The target was a DUF2294 family protein from Thermoleophilia, possibly a single domain of it.

Target sequence: MTRELERIQGGELLAAISNAMVRLRKEHAGKGPTEAKTYWAGDDMLIVLMGGGYTAAEETLYQEGRGDTVRHSRQAFQDVLEGRMREIIGDMTRREVVAFMSASHQSPDLALEVFVLAPTESDSPTTARDQTSPEG

Starting nanobody, numbered sequentially along the chain: QVQLVESGGGLVQAGGSLRLSCGASGTDFKILGAGWYRQASGKQRELVASIGYDGATKYADSVKGRFTISRDNAKNTVYLQMNSLKPEDTAVYYCKALLVNDDSIDFYWGQGTQVTVSS

Folding the sequences together gives this model.
Amino acid sequence: MTRELERIQGGELLAAISNAMVRLRKEHAGKGPTEAKTYWAGDDMLIVLMGGGYTAAEETLYQEGRGDTVRHSRQAFQDVLEGRMREIIGDMTRREVVAFMSASHQSPDLALEVFVLAPTESDSPTTARDQTSPEG
Amino acid sequence: QVQLVESGGGLVQAGGSLRLSCGASGTDFKILGAGWYRQASGKQRELVASIGYDGATKYADSVKGRFTISRDNAKNTVYLQMNSLKPEDTAVYYCKALLVNDDSIDFYWGQGTQVTVSS
């Protein structure tokens, strides 16, 4: 019971992150991935794996043996979206994102995003002291 | 167009309490994370408190122990409970939230609610 409840609560955050990353890609590319799953790797790393999001243009390039072009284009998109992705993850977790890494794979169609987070100090998140900047 | 709507501001004597609320207009938007900021006359806007998706919080040192941020996901609403108010807490309080629906995800600001603490 307790372990199942803990998985459900942790799963809610991870599912929300998957949804957020899908929506971000849909917003910028017009089409989002059809599959997404987010994992904790240890206490301080989030891994988002997405798939099934090729556009018609990407499918054509892939079918014509130009998968390297699709990979390069995907990497450029991930680079452009890095700032937005880090901001979203920081907001949702209230943790500092210290590094972002990404990769894509072409057959099957998979995209990978990895967020390295600063370690937490406390077991009581509601009492943790944080540094924050005002923003308008 | 989605808007964040703050409520609960007003005039209160020092030592008193107020509870601010922030909700999103439009029923299809969900709050993924949120924060309260304040701006006193002639000062820069500063973070007061923030809350993440699973309830993780941050507080400015000047309000720690007196203010509590919370959220009610069923009501899609974020609250700031302000206790032991001081004249120095006088400011316009703004809600900022990360909102998502089926088509979009972005940050939005509310228009602000005035809090005035008299001695």

All structures and binding effects here were inferred by computation, and none was measured.

For the Y53L variant, predicted affinity fell relative to the starting design. In CDR2, Y53 had rested against the target's E12, L13, A16 and M92, and had formed a main-chain hydrogen bond with M92. With leucine, the complex could not be modelled reliably. Leucine is hydrophobic but shorter, so it probably could not span the patch that the aromatic ring covered. The starting design remained the incumbent.

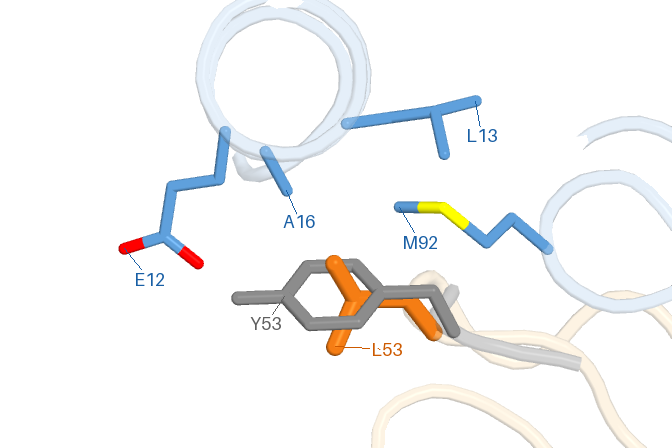
Y53L beside target E12, L13, A16 and M92, with the old side chain in gray, the new one in orange and target residues in blue. Each close-up shows one of several predicted models, with close polar atoms joined by dashes; a bond that most other predictions lack is treated as absent in the text.

With A34Y in place, the binder was predicted to underperform the incumbent by a wide margin. A34, in CDR1, had only grazed the target's D91, and the tyrosine variant had no dependable placement. So light a contact did not explain the loss, although a large ring may have crowded the neighboring binder residues. Alanine was kept.

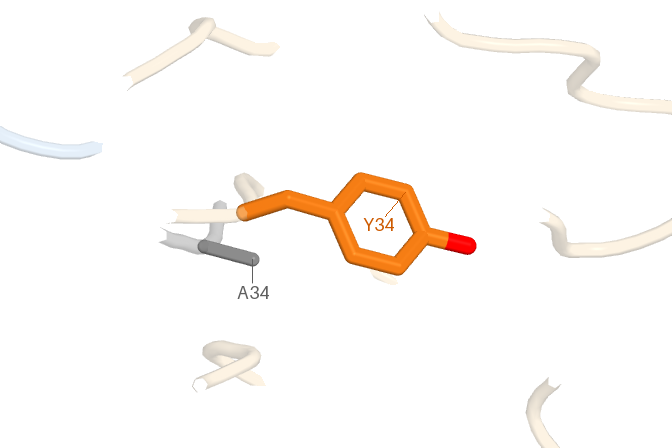
A34Y on the binder, with no target residue near enough to be drawn.

The combination I51S/G55T/D106R sharply lowered predicted binding. In CDR2, I51 had brushed the target's D91 and R94, while G55 had no consistent contact. In CDR3, D106 had brushed the target's R84. The variant's binding mode was uncertain. Losing a hydrophobic side chain, restricting a glycine and placing one arginine near another could each have hurt, but their effects could not be separated. None was carried forward.

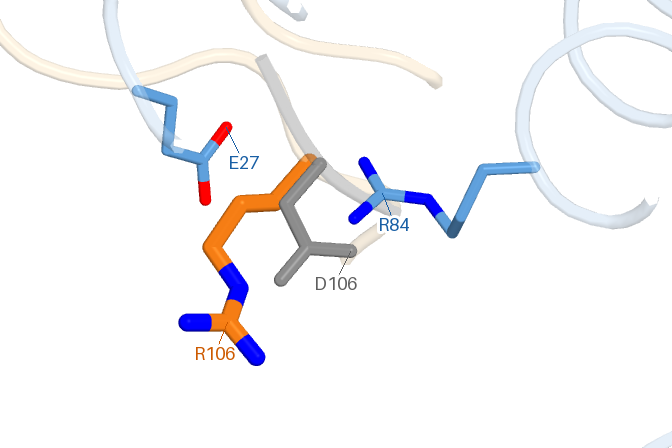
D106R near target E27 and R84, with the variant superposed on the earlier design's pose.

Judged against the incumbent, the L98Y variant's modelled hold on the target was much looser. L98, in CDR3, had sat against the target's helical I88 and D91, and no trustworthy pose emerged with tyrosine. Leucine offers a compact, nonpolar partner for an isoleucine, and a longer, rigid ring probably did not fit the same space. Leucine stayed.

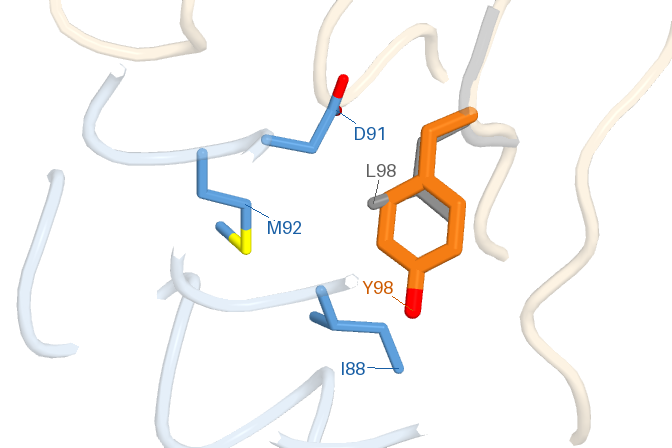
L98Y near target I88, D91 and M92, with the variant laid over the earlier design's pose.

D106N was flagged as a predicted affinity gain. This CDR3 residue only skimmed the target's R84 both before and after, although the binder's pose shifted. Asparagine keeps roughly the shape of aspartate without the charge, which may suit a spot near the target's acidic E27. That was an inference, since the direct contacts did not account for the gain. The D106N variant became the incumbent.

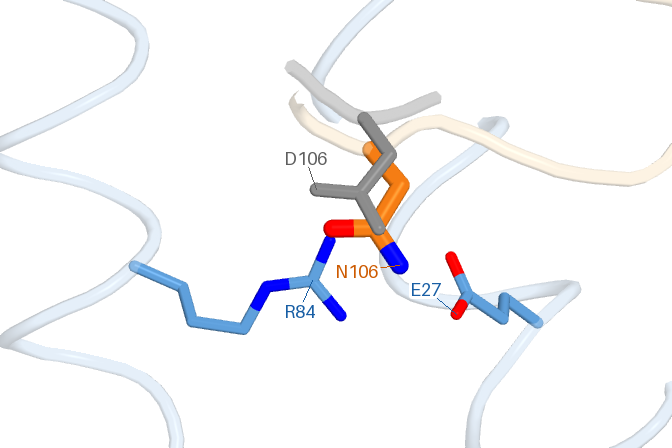
D106N alongside target E27 and R84.

A56S/V100S/N106D sent predicted binding down against the incumbent. In CDR2, S56 leaned on the target's R94 as alanine had. In CDR3, S100 kept only a trace of valine's contact with the target's R23. The restored D106 formed a salt bridge with the target's R84 but also lay close to the like charge of E27, and the binder's L98 gained contact with target M92.

Thinner packing at position 100 and repulsion at 106 may have outweighed the new contacts, though no single mutation could be blamed. The incumbent stood.

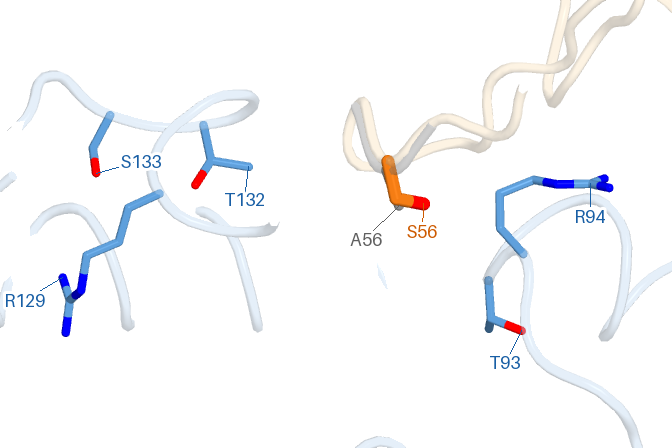
A56S with target T93, R94, R129, T132 and S133.

For L98Y, now made on the D106N background, predicted affinity fell steeply relative to the incumbent. Leucine's contacts with the target's I88 and D91 again gave way to a complex that could not be placed with confidence. The same result on both backgrounds supported the idea that this part of the helix left little room for tyrosine. L98 was retained.

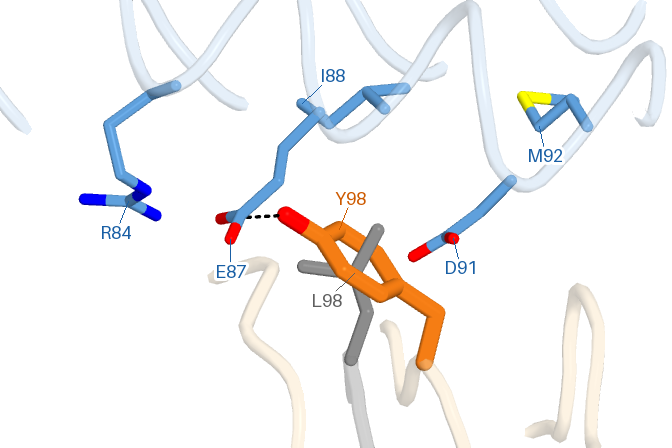
L98Y among target R84, E87, I88, D91 and M92.

With L32A in place, the binder was expected to fall far short of the incumbent. L32, in CDR1, had nestled against the target's M92, the methionine that the binder's Y53 also touched. The alanine variant had no reliable pose. A methyl group probably could not reach far enough to keep this hydrophobic cluster together, and the mutation was dropped.

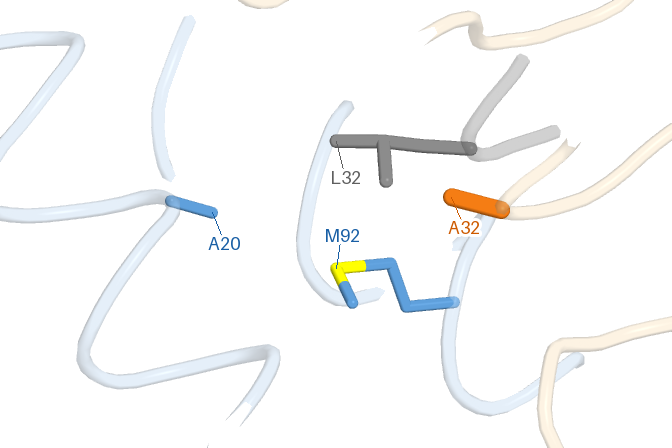
L32A near target A20 and M92.

I105W greatly lowered computed binding. I105, in CDR3, had been tucked among the target's helical A20, R23, L24 and I88, while its backbone hydrogen-bonded to E27 and R84. With tryptophan, the binder's position became uncertain. The indole was probably too large for this mostly nonpolar recess and may have displaced those backbone bonds as well. The incumbent was unchanged.

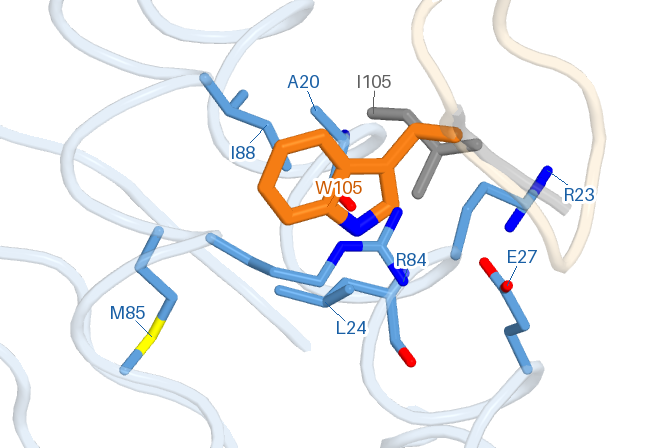
I105W superposed on the earlier design's pose, with target A20, R23, L24, E27, R84, M85 and I88.

The N101M variant's predicted grip was far looser than the incumbent's. N101, in CDR3, had hydrogen-bonded to the target's R23 through its backbone, and the methionine variant yielded no dependable model of the complex. Methionine has the same backbone groups, so that contact alone did not explain the result. Asparagine often stabilizes turns and may have been shaping the loop. It was kept.

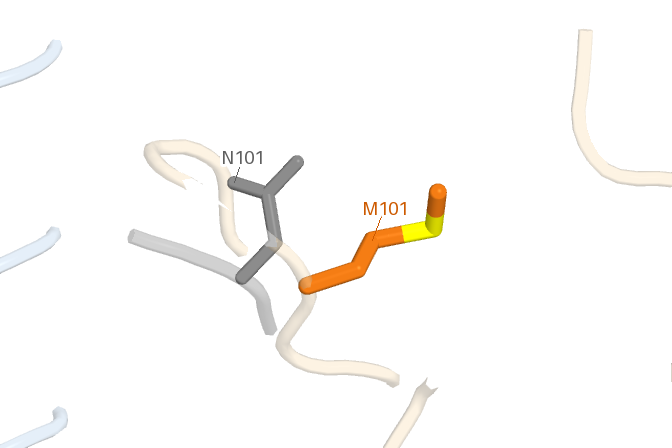
N101M on the binder, with no target residue within drawing range.

K58R was flagged as a predicted affinity loss. K58, in CDR2, had made no persistent contact with the target. Arginine lay against the target's loop residue R94 and hydrogen-bonded to its backbone, and the pose shifted. The added contacts did not explain the decline, though the altered pose or the closeness of two positive side chains might have. Lysine stayed.

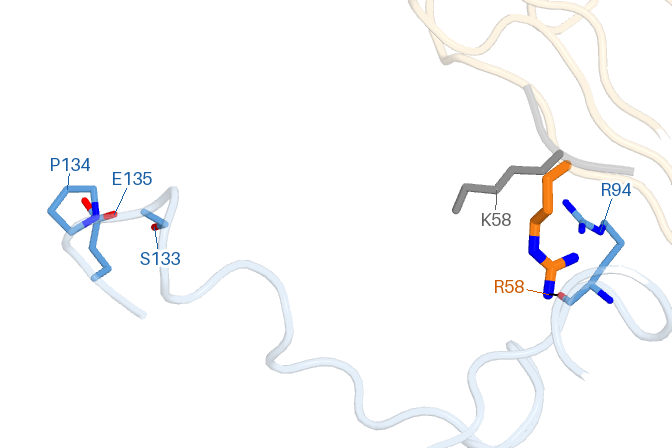
K58R beside target R94, S133, P134 and E135.

G55L took predicted binding far below the incumbent's. G55 had no lasting contact with the target, yet the leucine variant could not be positioned reliably. The explanation may have lain within CDR2, because glycine permits backbone angles that other residues resist. This would also fit the earlier design containing G55T, although other mutations were present there. Glycine was retained.

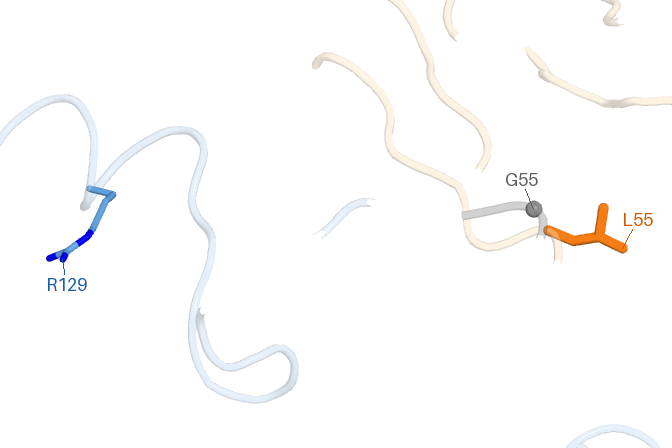
G55L near target R129.

For the I105V variant, predicted affinity rose above the incumbent's. Valine kept isoleucine's contacts with the target's A20, R23, L24 and I88, along with the backbone hydrogen bonds to E27 and R84. Elsewhere, the binder's L98 reached target M92 and its N106 gained a hydrogen bond to target E27, while its G33 lost a backbone bond to target D91.

Being one carbon smaller may have let CDR3 settle more snugly, consistent with the large predicted loss for tryptophan. I105V joined D106N in the new incumbent.

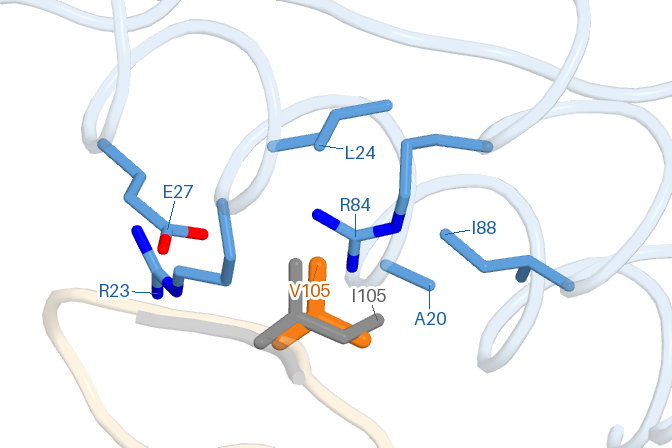
I105V among target A20, R23, L24, E27, R84 and I88.

With S50G/D102E/S104T in place, the binder roughly matched the incumbent in predicted binding. In CDR2, glycine gave up serine's hydrogen bond and close contact with the target's R94, leaving only a light touch. The binder's A56 and K58 also lost contact with R94, but its A34 gained a backbone hydrogen bond to it.

In CDR3, E102 kept the backbone bond to the target's R23, and T104 rested on the target's E27 as serine had. The gains and losses around R94 may have cancelled out. The incumbent was not replaced.

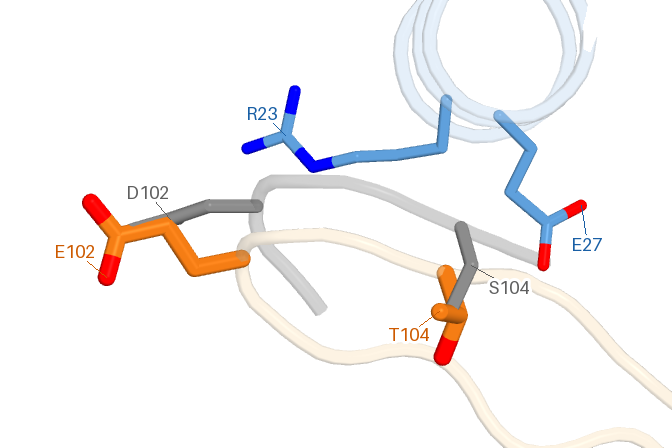
D102E and S104T with target R23 and E27.

D102E on its own kept predicted binding about steady. Both aspartate and glutamate hydrogen-bonded to the target's R23 through the backbone. The extra methylene preserved the charge and was not part of that bond, which probably explained why it mattered so little. The incumbent kept D102.

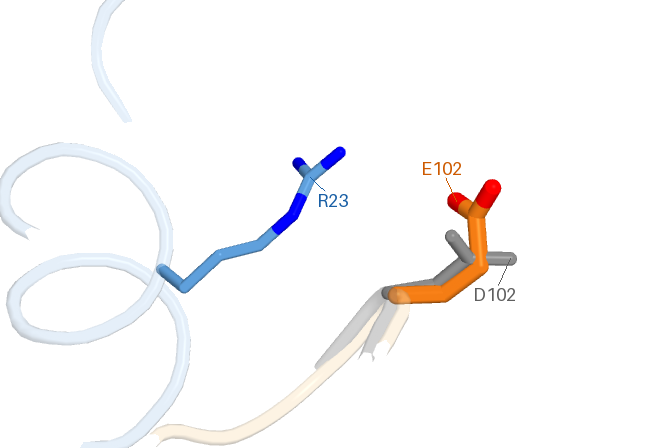
D102E next to target R23.

The S50G/V100I/D102E variant's modelled hold on the target was firmer than the incumbent's. Isoleucine extended valine's contact with the target's R23 to N19 and A20 on the same helix. G50 again only brushed the target's R94, which gained a hydrogen bond from the binder's A34 backbone and lost contact with its A56. E102 kept its backbone bond to R23, and the binder's F107 gained contact with target I88.

Broader nonpolar coverage by I100 was the likeliest cause, since S50G and D102E had both appeared in a design that stayed level. However, V100I was never tested alone, so the gain belonged to the combination. All three mutations passed into the incumbent.

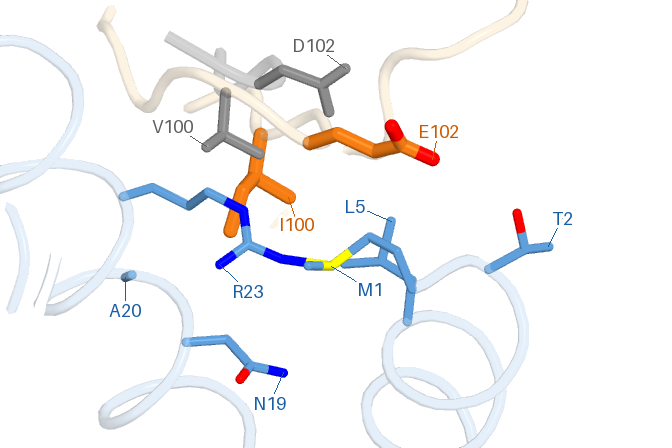
V100I and D102E with target N19, A20 and R23, as well as M1, T2 and L5.

S104T was flagged as making little predicted difference to affinity. In CDR3, serine had lain against the target's E27, whereas threonine only skimmed R23 and E27. The binder's L98 also lost contact with target D91. These small rearrangements apparently cost little, suggesting that either small hydroxyl side chain would serve. S104 stayed.

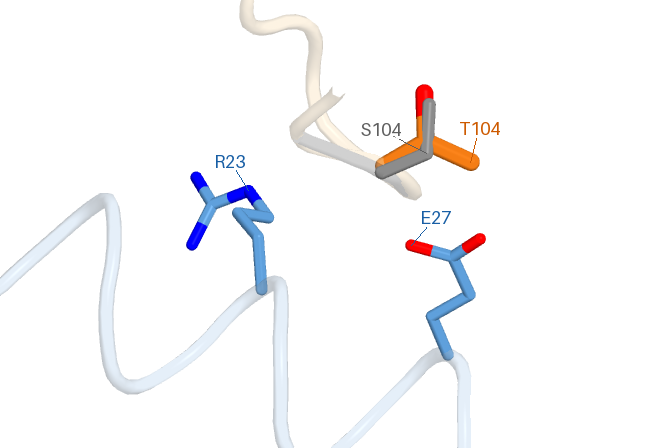
S104T beside target R23 and E27.

E102D left predicted binding essentially flat against the incumbent. The backbone hydrogen bond to the target's R23 persisted with aspartate. This mirrored the earlier swap in the other direction and suggested that the length of the acidic side chain was unimportant. The incumbent kept E102.

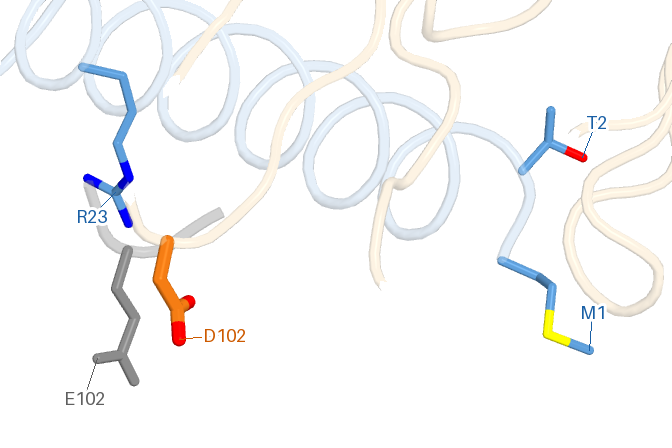
E102D with target M1, T2 and R23.

The best design overall carried S50G/V100I/D102E/I105V/D106N. It was predicted to bind far better than the starting nanobody, and its interface was modelled with confidence.

Final sequence: QVQLVESGGGLVQAGGSLRLSCGASGTDFKILGAGWYRQASGKQRELVAGIGYDGATKYADSVKGRFTISRDNAKNTVYLQMNSLKPEDTAVYYCKALLINEDSVNFYWGQGTQVTVSS

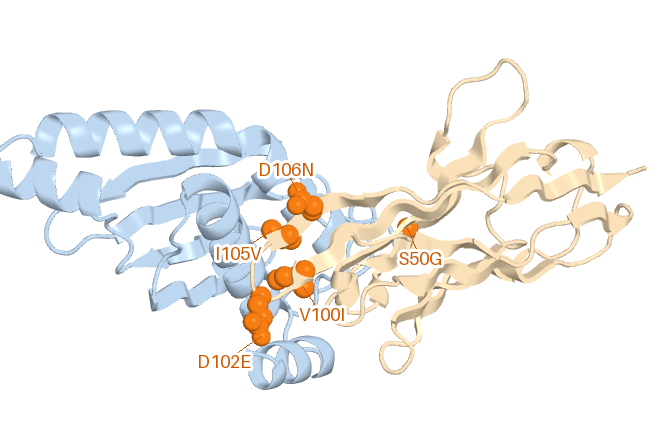
The whole final complex, with the target in pale blue, the binder in pale orange and the side chains that differ from the start as orange spheres.

The predictions favored a binder that covered the target's helices with closely sized hydrophobic side chains. In CDR3, that meant a small branched V105 among target A20, R23, L24 and I88, and a leucine at 98 against I88, D91 and M92. The best design also had I100 along target N19, A20 and R23, and the aromatic F107, never varied, over E87, I88 and D91. From the other loops, L32 and the ring of Y53 converged on target M92, with Y53 also covering E12, L13 and A16.

Around this core, the predictions favored a neutral amide at binder position 106, which in the final model hydrogen-bonded to both E27 and R84 on the target. The binder's backbone supplied further bonds, from A34 to R94, Y53 to M92, N101 and E102 to R23, and V105 to R84. Its D103, also never varied, formed a salt bridge with target K26. Either acid was tolerated at binder position 102, and either serine or threonine at 104.

The predictions disfavored large aromatics at binder positions 34, 98 and 105, smaller side chains at 32 and 53, and arginine at 58 despite its added contacts. They also favored leaving G55 and N101 alone, probably because these residues held the loops in shape.